# Mutating a minibinder against corrinoid adenosyltransferase

The target was a bacterial corrinoid adenosyltransferase, an enzyme that attaches an adenosyl group to vitamin B12 and related molecules.

Target sequence, possibly one domain of the protein: MRITKVTTRNGDSGKTGLARGGSVYKNDAIIHALGDIDELSSIIGVCNTTCKNSSIVDQLKLIQNDLFDIGGQISLNEDDANIITSESITSLDNYIDQYNSSLDPLKEFILPGGDLFSANLHVARSVTRRAERAVVELYSDSLENNNVVMYLNRLSDYFFVLSRFYNKSENIPENTWKR

Starting minibinder, 65 residues: DVYVHRAKRLMALAAYLIALGEGLDTAEELLDEAERVTRRHISGATATRYLEIIARLRQQVRDLR

Co-folded model of the target and the binder:
Amino acid sequence: MRITKVTTRNGDSGKTGLARGGSVYKNDAIIHALGDIDELSSIIGVCNTTCKNSSIVDQLKLIQNDLFDIGGQISLNEDDANIITSESITSLDNYIDQYNSSLDPLKEFILPGGDLFSANLHVARSVTRRAERAVVELYSDSLENNNVVMYLNRLSDYFFVLSRFYNKSENIPENTWKR
Amino acid sequence: DVYVHRAKRLMALAAYLIALGEGLDTAEELLDEAERVTRRHISGATATRYLEIIARLRQQVRDLR
């Protein structure tokens, strides 16, 4: 994608021209969902500044592209705009399985922490869960076969599993919840 | 089918840029390509629907300029 100019102006960027042409205030739920998606992509960018594994960095960049497609799908707001596909969801499942294969089964709740990359992945996981709630609310009457909801649900699991995998690769023990 | 998916993605990305209020020149280029793909490779009710969506999005770009 080419962006020839990126500007923010009063009226040009503070009030969006939604694809539906609806009122900004009627579409506050859409704006909030887009904001959550944008924040999620930004935190992934932060995670990548500290990740030592180039294969993981590349995966996260591909996920940022998927998030941009999600923003497009939400903004287009057409009933049959299935931009995010089942293949993208399957790709997340495959990564999750790959990372899980080297992890011990959990017996306790894990507290976020460890390496800075892994800790920030938990922030990304939390933002993903908030974005999922916003999208569920946005599409409450049309959740059946909603690839965006399914993708975000899987993405939160991906961040959880990846945070464990990365801490293990850095020889950092799990920080488990204790009474 | 492949062209339907491509046209949808081009329209969706343009819609996203319009919603952000950023990259309006790029949004117009995406809409031009979406129209070209639709007219060359898509037919029937789907083509009619996509051309209507593209026209609506172009109007939104004009309104933001």
């Amino acid at each position: 994608m080419r962006i020839t100019k990126v500007t923010t102006r009063n009226g040009d960027s503070g009030k969006t021209g939604l694809a539906r042409g609806g009122s900004v205030y009627k579409n506050d739920a859409i704006i909030h969902a887009l904001g959550d998606i944008d924040e999620l992509s930004s935190i992934i960018g932060v995670c990548n500044t500290t990740c030592k594994n180039s294969s993981i960095v590349d995966q996260l960049k591909l996920i940022q592209n998927d998030l941009f497609d999600i923003g497009g799908q939400i903004s287009l707001n057409e009933d049959d705009a299935n931009i995010i596909t089942s293949e993208s969801i399957t790709s997340l499942d495959n990564y999750i399985d790959q990372y899980n294969s080297s992890l011990d089964p959990l017996k306790e709740f894990i507290l976020p922490g460890g390496d800075l990359f892994s800790a920030n992945l938990h922030v990304a996981r939390s933002v993903t869960r908030r974005a999922e709630r916003a999208v569920v609310e946005l599409y409450s009457d049309s959740l059946e076969n909603n690839n965006v909801v399914m993708y975000l649900n899987r993405l939160s699991d991906y961040f959880f599993v990846l945070s464990r995998f990365y801490n293990k690769s850095e020889n950092i023990p799990e920080n488990t919840w204790k009474r | 089918d492949v062209y339907v998916h491509r046209a949808k993605r081009l329209m969706a990305l343009a819609a996203y840029l319009i919603a952000l209020g950023e990259g309006l020149d790029t949004a117009e280029e995406l809409l031009d390509e979406a129209e070209r793909v639709t007219r060359r490779h898509i037919s029937g009710a789907t083509a009619t629907r996509y051309l209507e969506i593209i026209a609506r999005l172009r109007q939104q770009v004009r309104d933001l300029r």

The site on the target comprised a helical surface, including Leu34, Phe68, Asp69, Gly71, Gly72, Ser75 and Leu76, and nearby loops, including the stretch from Glu78 to Ile83. All structures and binding effects described here were computed, not measured.

In the starting model, binder helix 1 lay across the helical surface, and binder helix 3 met the target's Glu78. Each mutation was made in the best binder so far, called the baseline, and compared with it.

## Q60E

The interface after Q60E was predicted to be about as stable as before. Gln60, in binder helix 3, had no lasting contact with the target, while the glutamate rested against the target's Gly17. Glycine offers no charge for a carboxylate to pair with, which may be why the contact added nothing evident. The starting design remained the baseline.

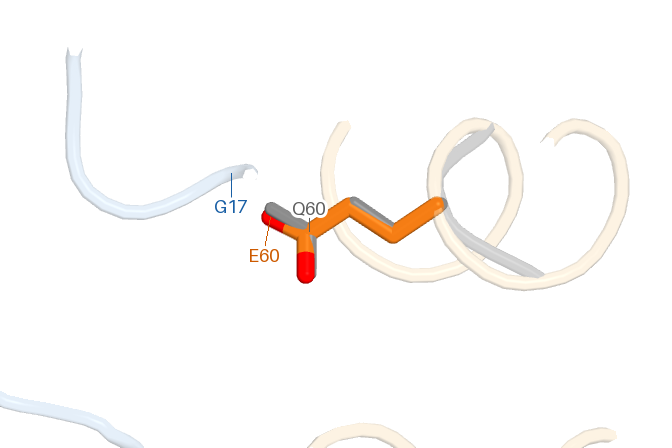
Q60E near target Gly17, with the old binder overlaid on the new pose, the old side chain in gray, the new one in orange and the target in blue. Only one of the repeated predictions is pictured each time, with dashes for its possible hydrogen bonds; the text follows the consensus of the predictions, so the two can differ.

## K8Y

The computed change in binding for K8Y was negligible. Lys8, in binder helix 1, had hydrogen-bonded to the backbone of the target's Asp80. Tyrosine instead packed against target Leu76, Ala81 and Ile83. The binder shifted, bringing its Tyr16 onto target Ser75 and its Arg49 into a hydrogen bond with the backbone of target Asp79. These gains may only have offset the lost bond and the cost of fitting a rigid ring. The mutation was not kept.

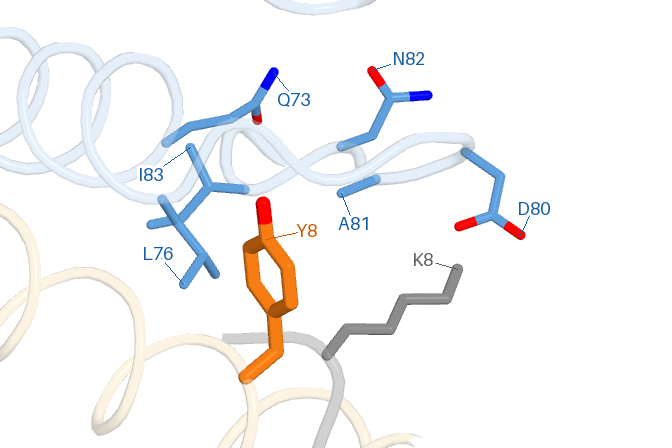
K8Y with target Leu76, Asp80, Ala81 and Ile83.

## E29D

Following E29D, the target was expected to be bound about as well as by the baseline. Glu29, in binder helix 2, only grazed the target's Arg2, and the shorter aspartate made no consistent contact. So marginal an interaction probably had little to lose, and the baseline was unchanged.

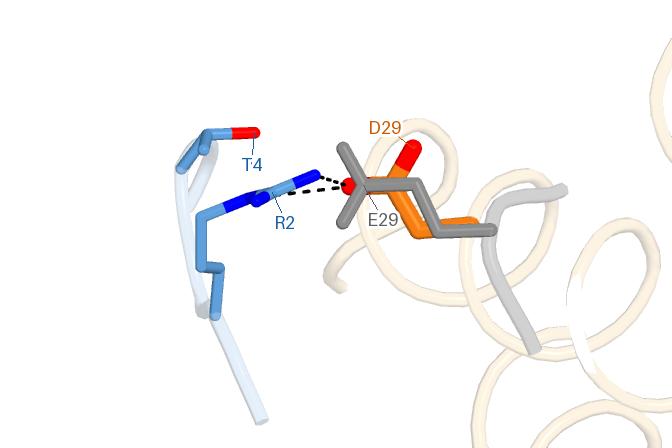
E29D with target Arg2 and Thr4.

## D25S

Set against the baseline, D25S came out equivalent in the predictions. Neither aspartate nor serine at this position in binder helix 2 engaged the target, so removing the negative charge broke no evident interaction. The binder kept Asp25.

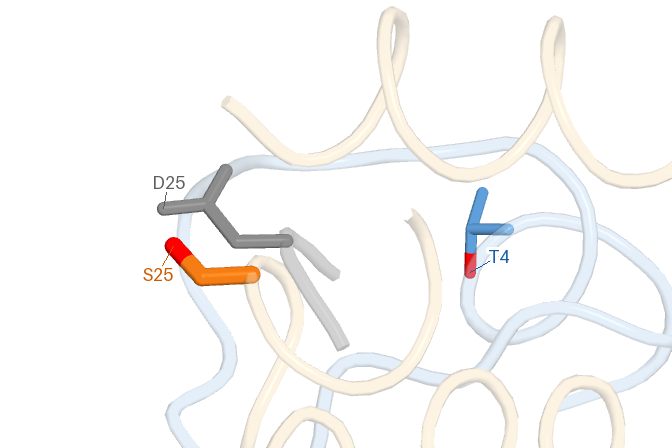
D25S with target Thr4.

## L64N

L64N and the baseline had similar modelled binding strength. Leu64, at the end of binder helix 3, brushed the target's Gly17. With the polar asparagine, the binder settled differently and brushed target Lys5 instead. One faint contact had replaced another, and the mutation was not adopted.

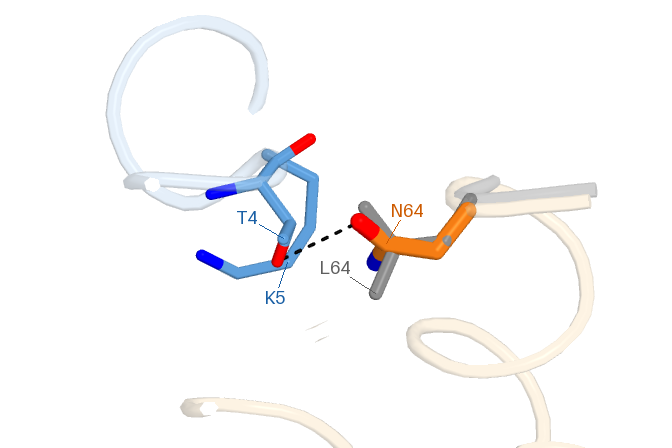
L64N with target Thr4 and Lys5, the old binder overlaid on the new pose.

## A12L

The A12L mutant looked like a step backward in predicted binding. Ala12, in binder helix 1, sat against the target's Gly72, Leu76 and Ile83, and leucine touched the same residues. Contacts also appeared elsewhere: binder Lys8 hydrogen-bonded to the backbone of target Asn82, binder Arg9 packed against target Asp69, and binder Leu57 reached target Leu76.

The contacts alone did not explain the loss. One inference is that a glycine on a target helix lets a partner approach closely, so that alanine fits where leucine is crowded. The binder kept Ala12.

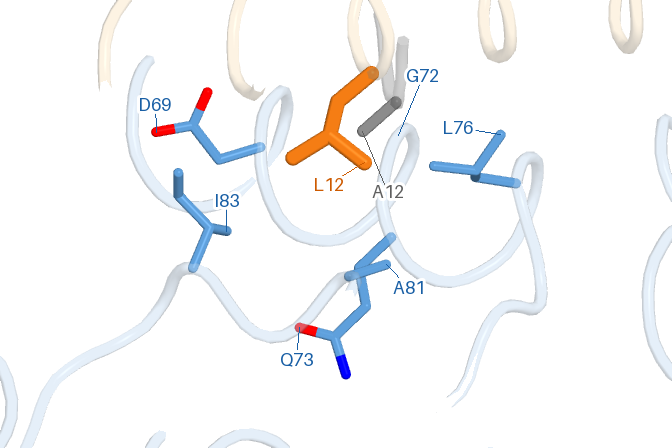
A12L with target Asp69, Gly72, Leu76 and Ile83.

## L64A

After L64A, the modelled interface was plausibly as stable as before. Trimming this binder helix 3 side chain to a methyl group removed its glancing contact with the target's Gly17. The leucine's bulk apparently contributed little, and the baseline stood.

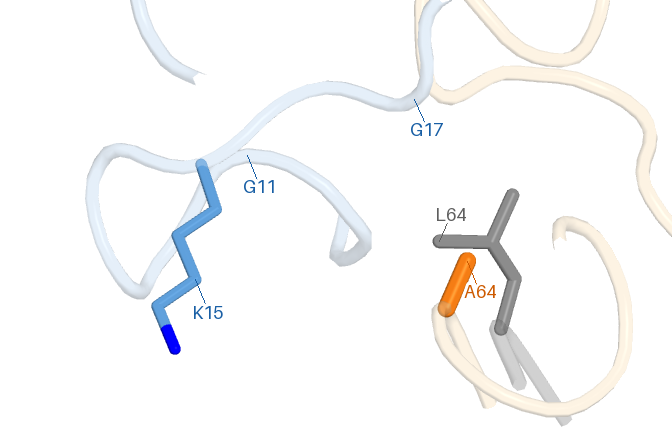
L64A with target Gly11, Lys15 and Gly17.

## L64K

No appreciable change in binding was predicted for L64K. Lysine also gave up the leucine's slight touch on target Gly17, and its long, positively charged side chain found no regular partner from the end of binder helix 3. It was not carried forward.

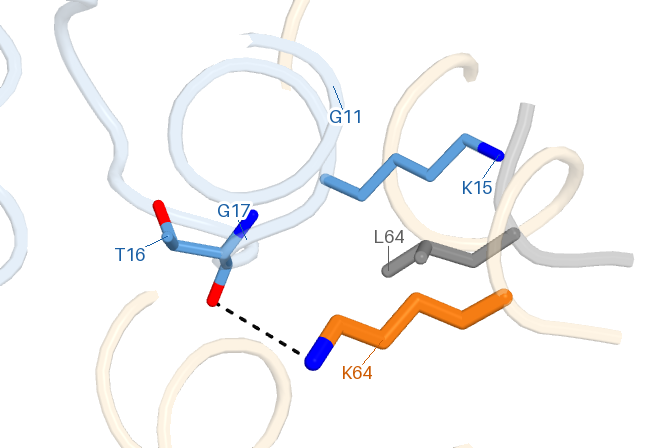
L64K with target Gly11, Lys15, Thr16 and Gly17.

## I53R

With I53R, the binder was predicted to hold the target about as well as the baseline did. Ile53, in binder helix 3, had leaned on the target's Glu78. Arginine packed against target Leu76 and Glu78 and formed salt bridges with Glu78 and Asp80. However, the binder moved, and its Arg49 lost its own bridge to target Glu78. The arginines may have competed for the same acidic loop, leaving no net gain. The binder kept Ile53.

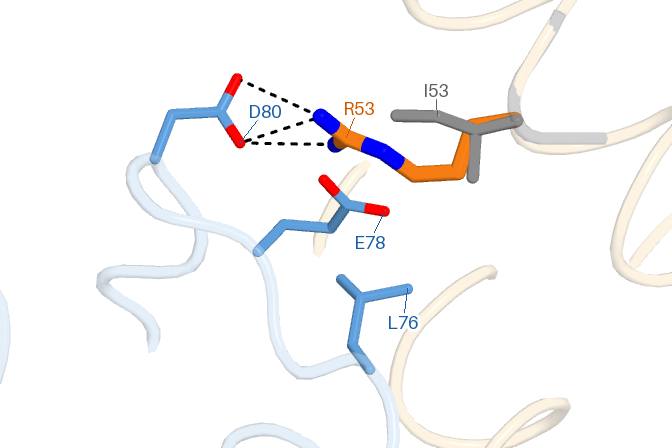
I53R with target Leu76, Glu78 and Asp80.

## R49F

In the computed comparison, R49F was worse than the baseline. Arg49, in binder helix 3, had formed a salt bridge with the target's Glu78. Phenylalanine hardly reached that residue, and the binder's placement changed. An uncharged ring cannot replace arginine's pairing with a carboxylate, which likely accounted for the loss. The mutation was discarded.

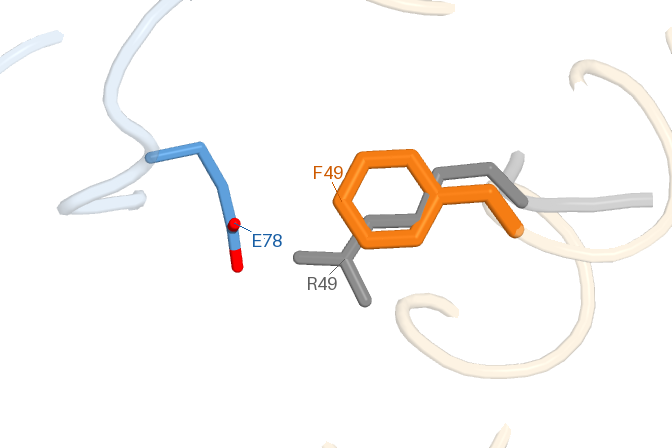
R49F with target Glu78.

## H5F

H5F gave stronger predicted binding than the baseline. His5, early in binder helix 1, only skimmed the target's Ile83, whereas phenylalanine packed against it. Binder Arg9 also added packing to its salt bridge with target Asp69. The larger, less polar ring probably suited the isoleucine's hydrocarbon side chain better. H5F became the baseline.

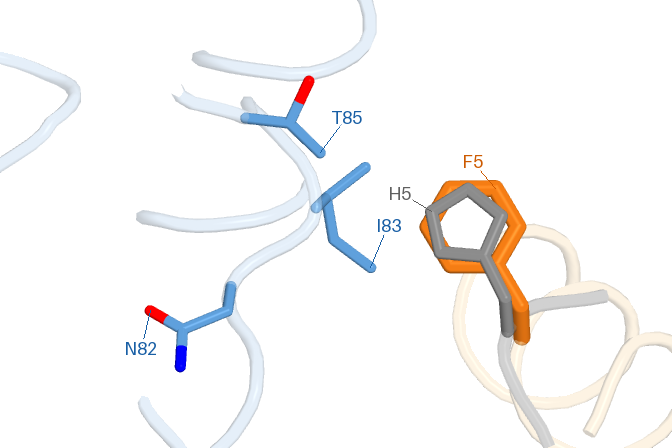
H5F with target Asn82, Ile83 and Thr85.

## R9I

The R9I mutant looked like a large step backward in the predictions. Arg9, in binder helix 1, had both lain against the target's Asp69 and formed a salt bridge with it. Isoleucine did neither, contacting target Ile83 as the binder repositioned. The acidic side chain presumably needed a positive partner once the binder covered it, and a nonpolar contact nearby was no substitute. The baseline remained H5F.

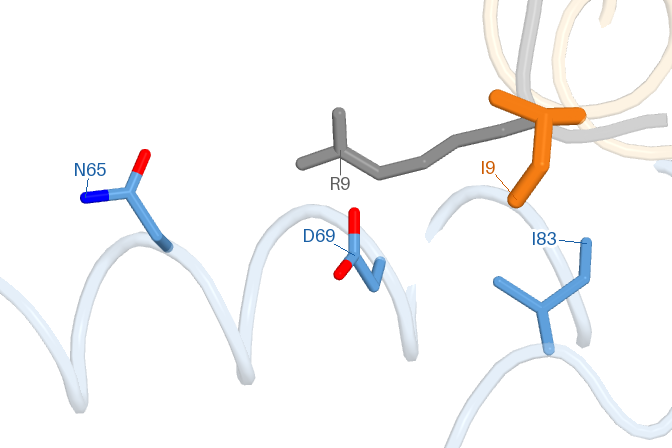
R9I with target Asn65, Asp69 and Ile83.

## K8M

The interface after K8M was predicted to be more stable. In the baseline, Lys8 of binder helix 1 hydrogen-bonded to the backbone of the target's Asp80 and Ala81. Methionine packed against both, as well as target Leu76 and Ile83. The binder shifted, and its Met11 regained the packing on target Leu76 seen in the starting model.

Tyrosine had reached much the same patch without benefit, so a flexible nonpolar chain may have fitted better than a ring. That comparison was imperfect, because only methionine was tried alongside H5F. H5F/K8M became the baseline.

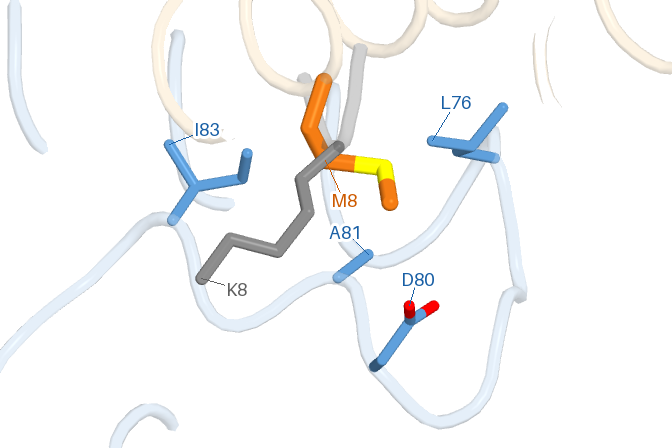
K8M with target Leu76, Asp80, Ala81 and Ile83.

## F5L

Following F5L, the target was expected to be bound less well than by the baseline. Phe5 of binder helix 1 had rested on the target's Ile83, but leucine made no sustained contact. The binder moved, and its Ala12 lost touch with that isoleucine too. Together with the histidine result, this suggested that the position needed reach as well as nonpolar character. The binder kept Phe5.

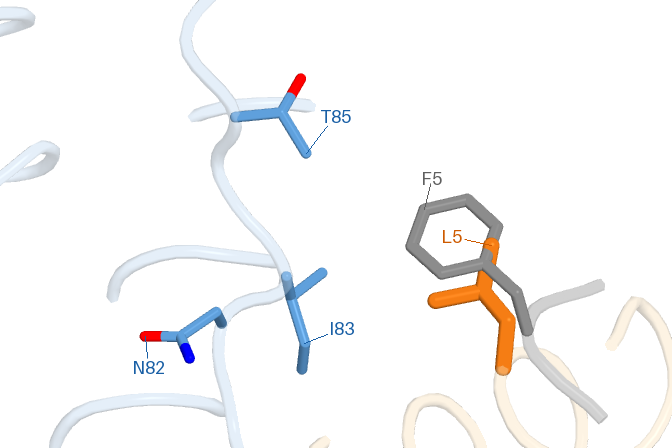
F5L with target Asn82, Ile83 and Thr85.

## L13N

Compared with the baseline, L13N came out better in predicted binding. Both leucine and asparagine at this position in binder helix 1 packed against the target's Phe68, so the contacts did not explain the gain. The binder did shift, and the smaller, polar side chain may have let it sit more comfortably, though no new hydrogen bond was seen. H5F/K8M/L13N became the baseline.

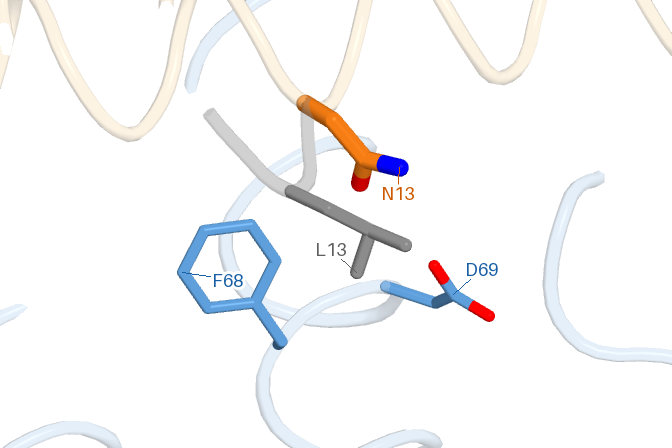
L13N with target Phe68 and Asp69.

## L64Q

L64Q was about equal to the baseline in modelled affinity. Leu64 of binder helix 3 now lightly touched the target's Thr8, and glutamine made no persistent contact. As with asparagine, alanine and lysine, the position seemed too peripheral to matter. The mutation was not kept.

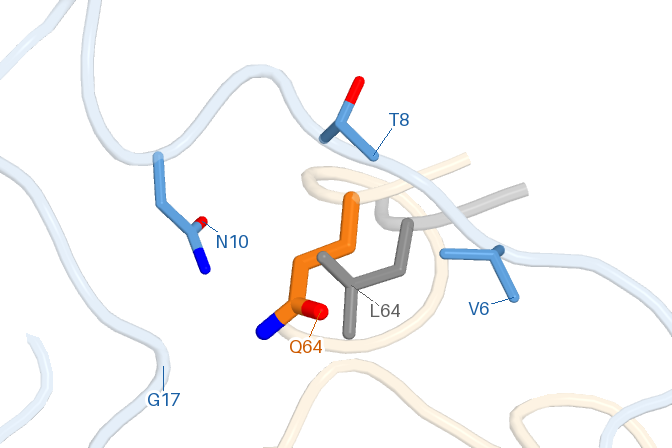
L64Q with target Val6, Thr8, Asn10 and Gly17.

## The resulting design

The best design overall was H5F/K8M/L13N, with all its mutations in helix 1. It was predicted to bind far better than the starting design, and its interface was modelled with confidence.

Final sequence: DVYVFRAMRLMANAAYLIALGEGLDTAEELLDEAERVTRRHISGATATRYLEIIARLRQQVRDLR

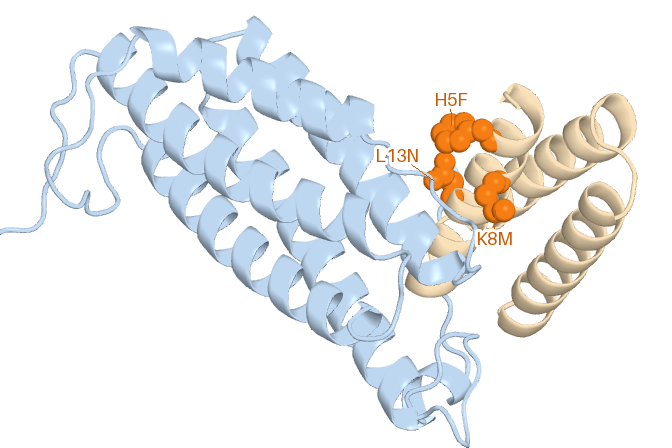
The whole final complex, with the target in pale blue, the binder in pale orange and the side chains changed by H5F/K8M/L13N as orange spheres.

## What this target wants from a binder

The predictions favored a binder whose helix 1 carried most of the interface. Binder position 5 did best with a large nonpolar ring against target Ile83, and position 8 with flexible methionine against target Leu76, Asp80 and Ala81. Position 9 called for arginine paired with target Asp69, and position 12 for a small side chain over target Gly72 and Leu76. At binder position 13, asparagine was preferred to leuce-like bulk beside target Phe68, for uncertain reasons.

Other helix 1 residues completed the final interface but were never varied. Binder Met11 and Ala15 lay on target Leu76, and binder Tyr16 covered target Leu34, Phe68, Gly71 and Gly72. Binder Leu17 and Leu20 met target Phe68 and Asp38, respectively.

On binder helix 3, the predictions favored retaining positive charge toward the acidic loop. Binder Arg49 bridged to target Glu78 and Asp80, and binder Arg56 to Glu78, while a further arginine at position 53 had added nothing.

The changes to avoid, by these predictions, were nonpolar replacements for binder Arg9 or Arg49, extra bulk at position 12, and leucine in place of the ring at position 5. Mutations at the peripheral binder positions 25, 29, 60 and 64 made little predicted difference.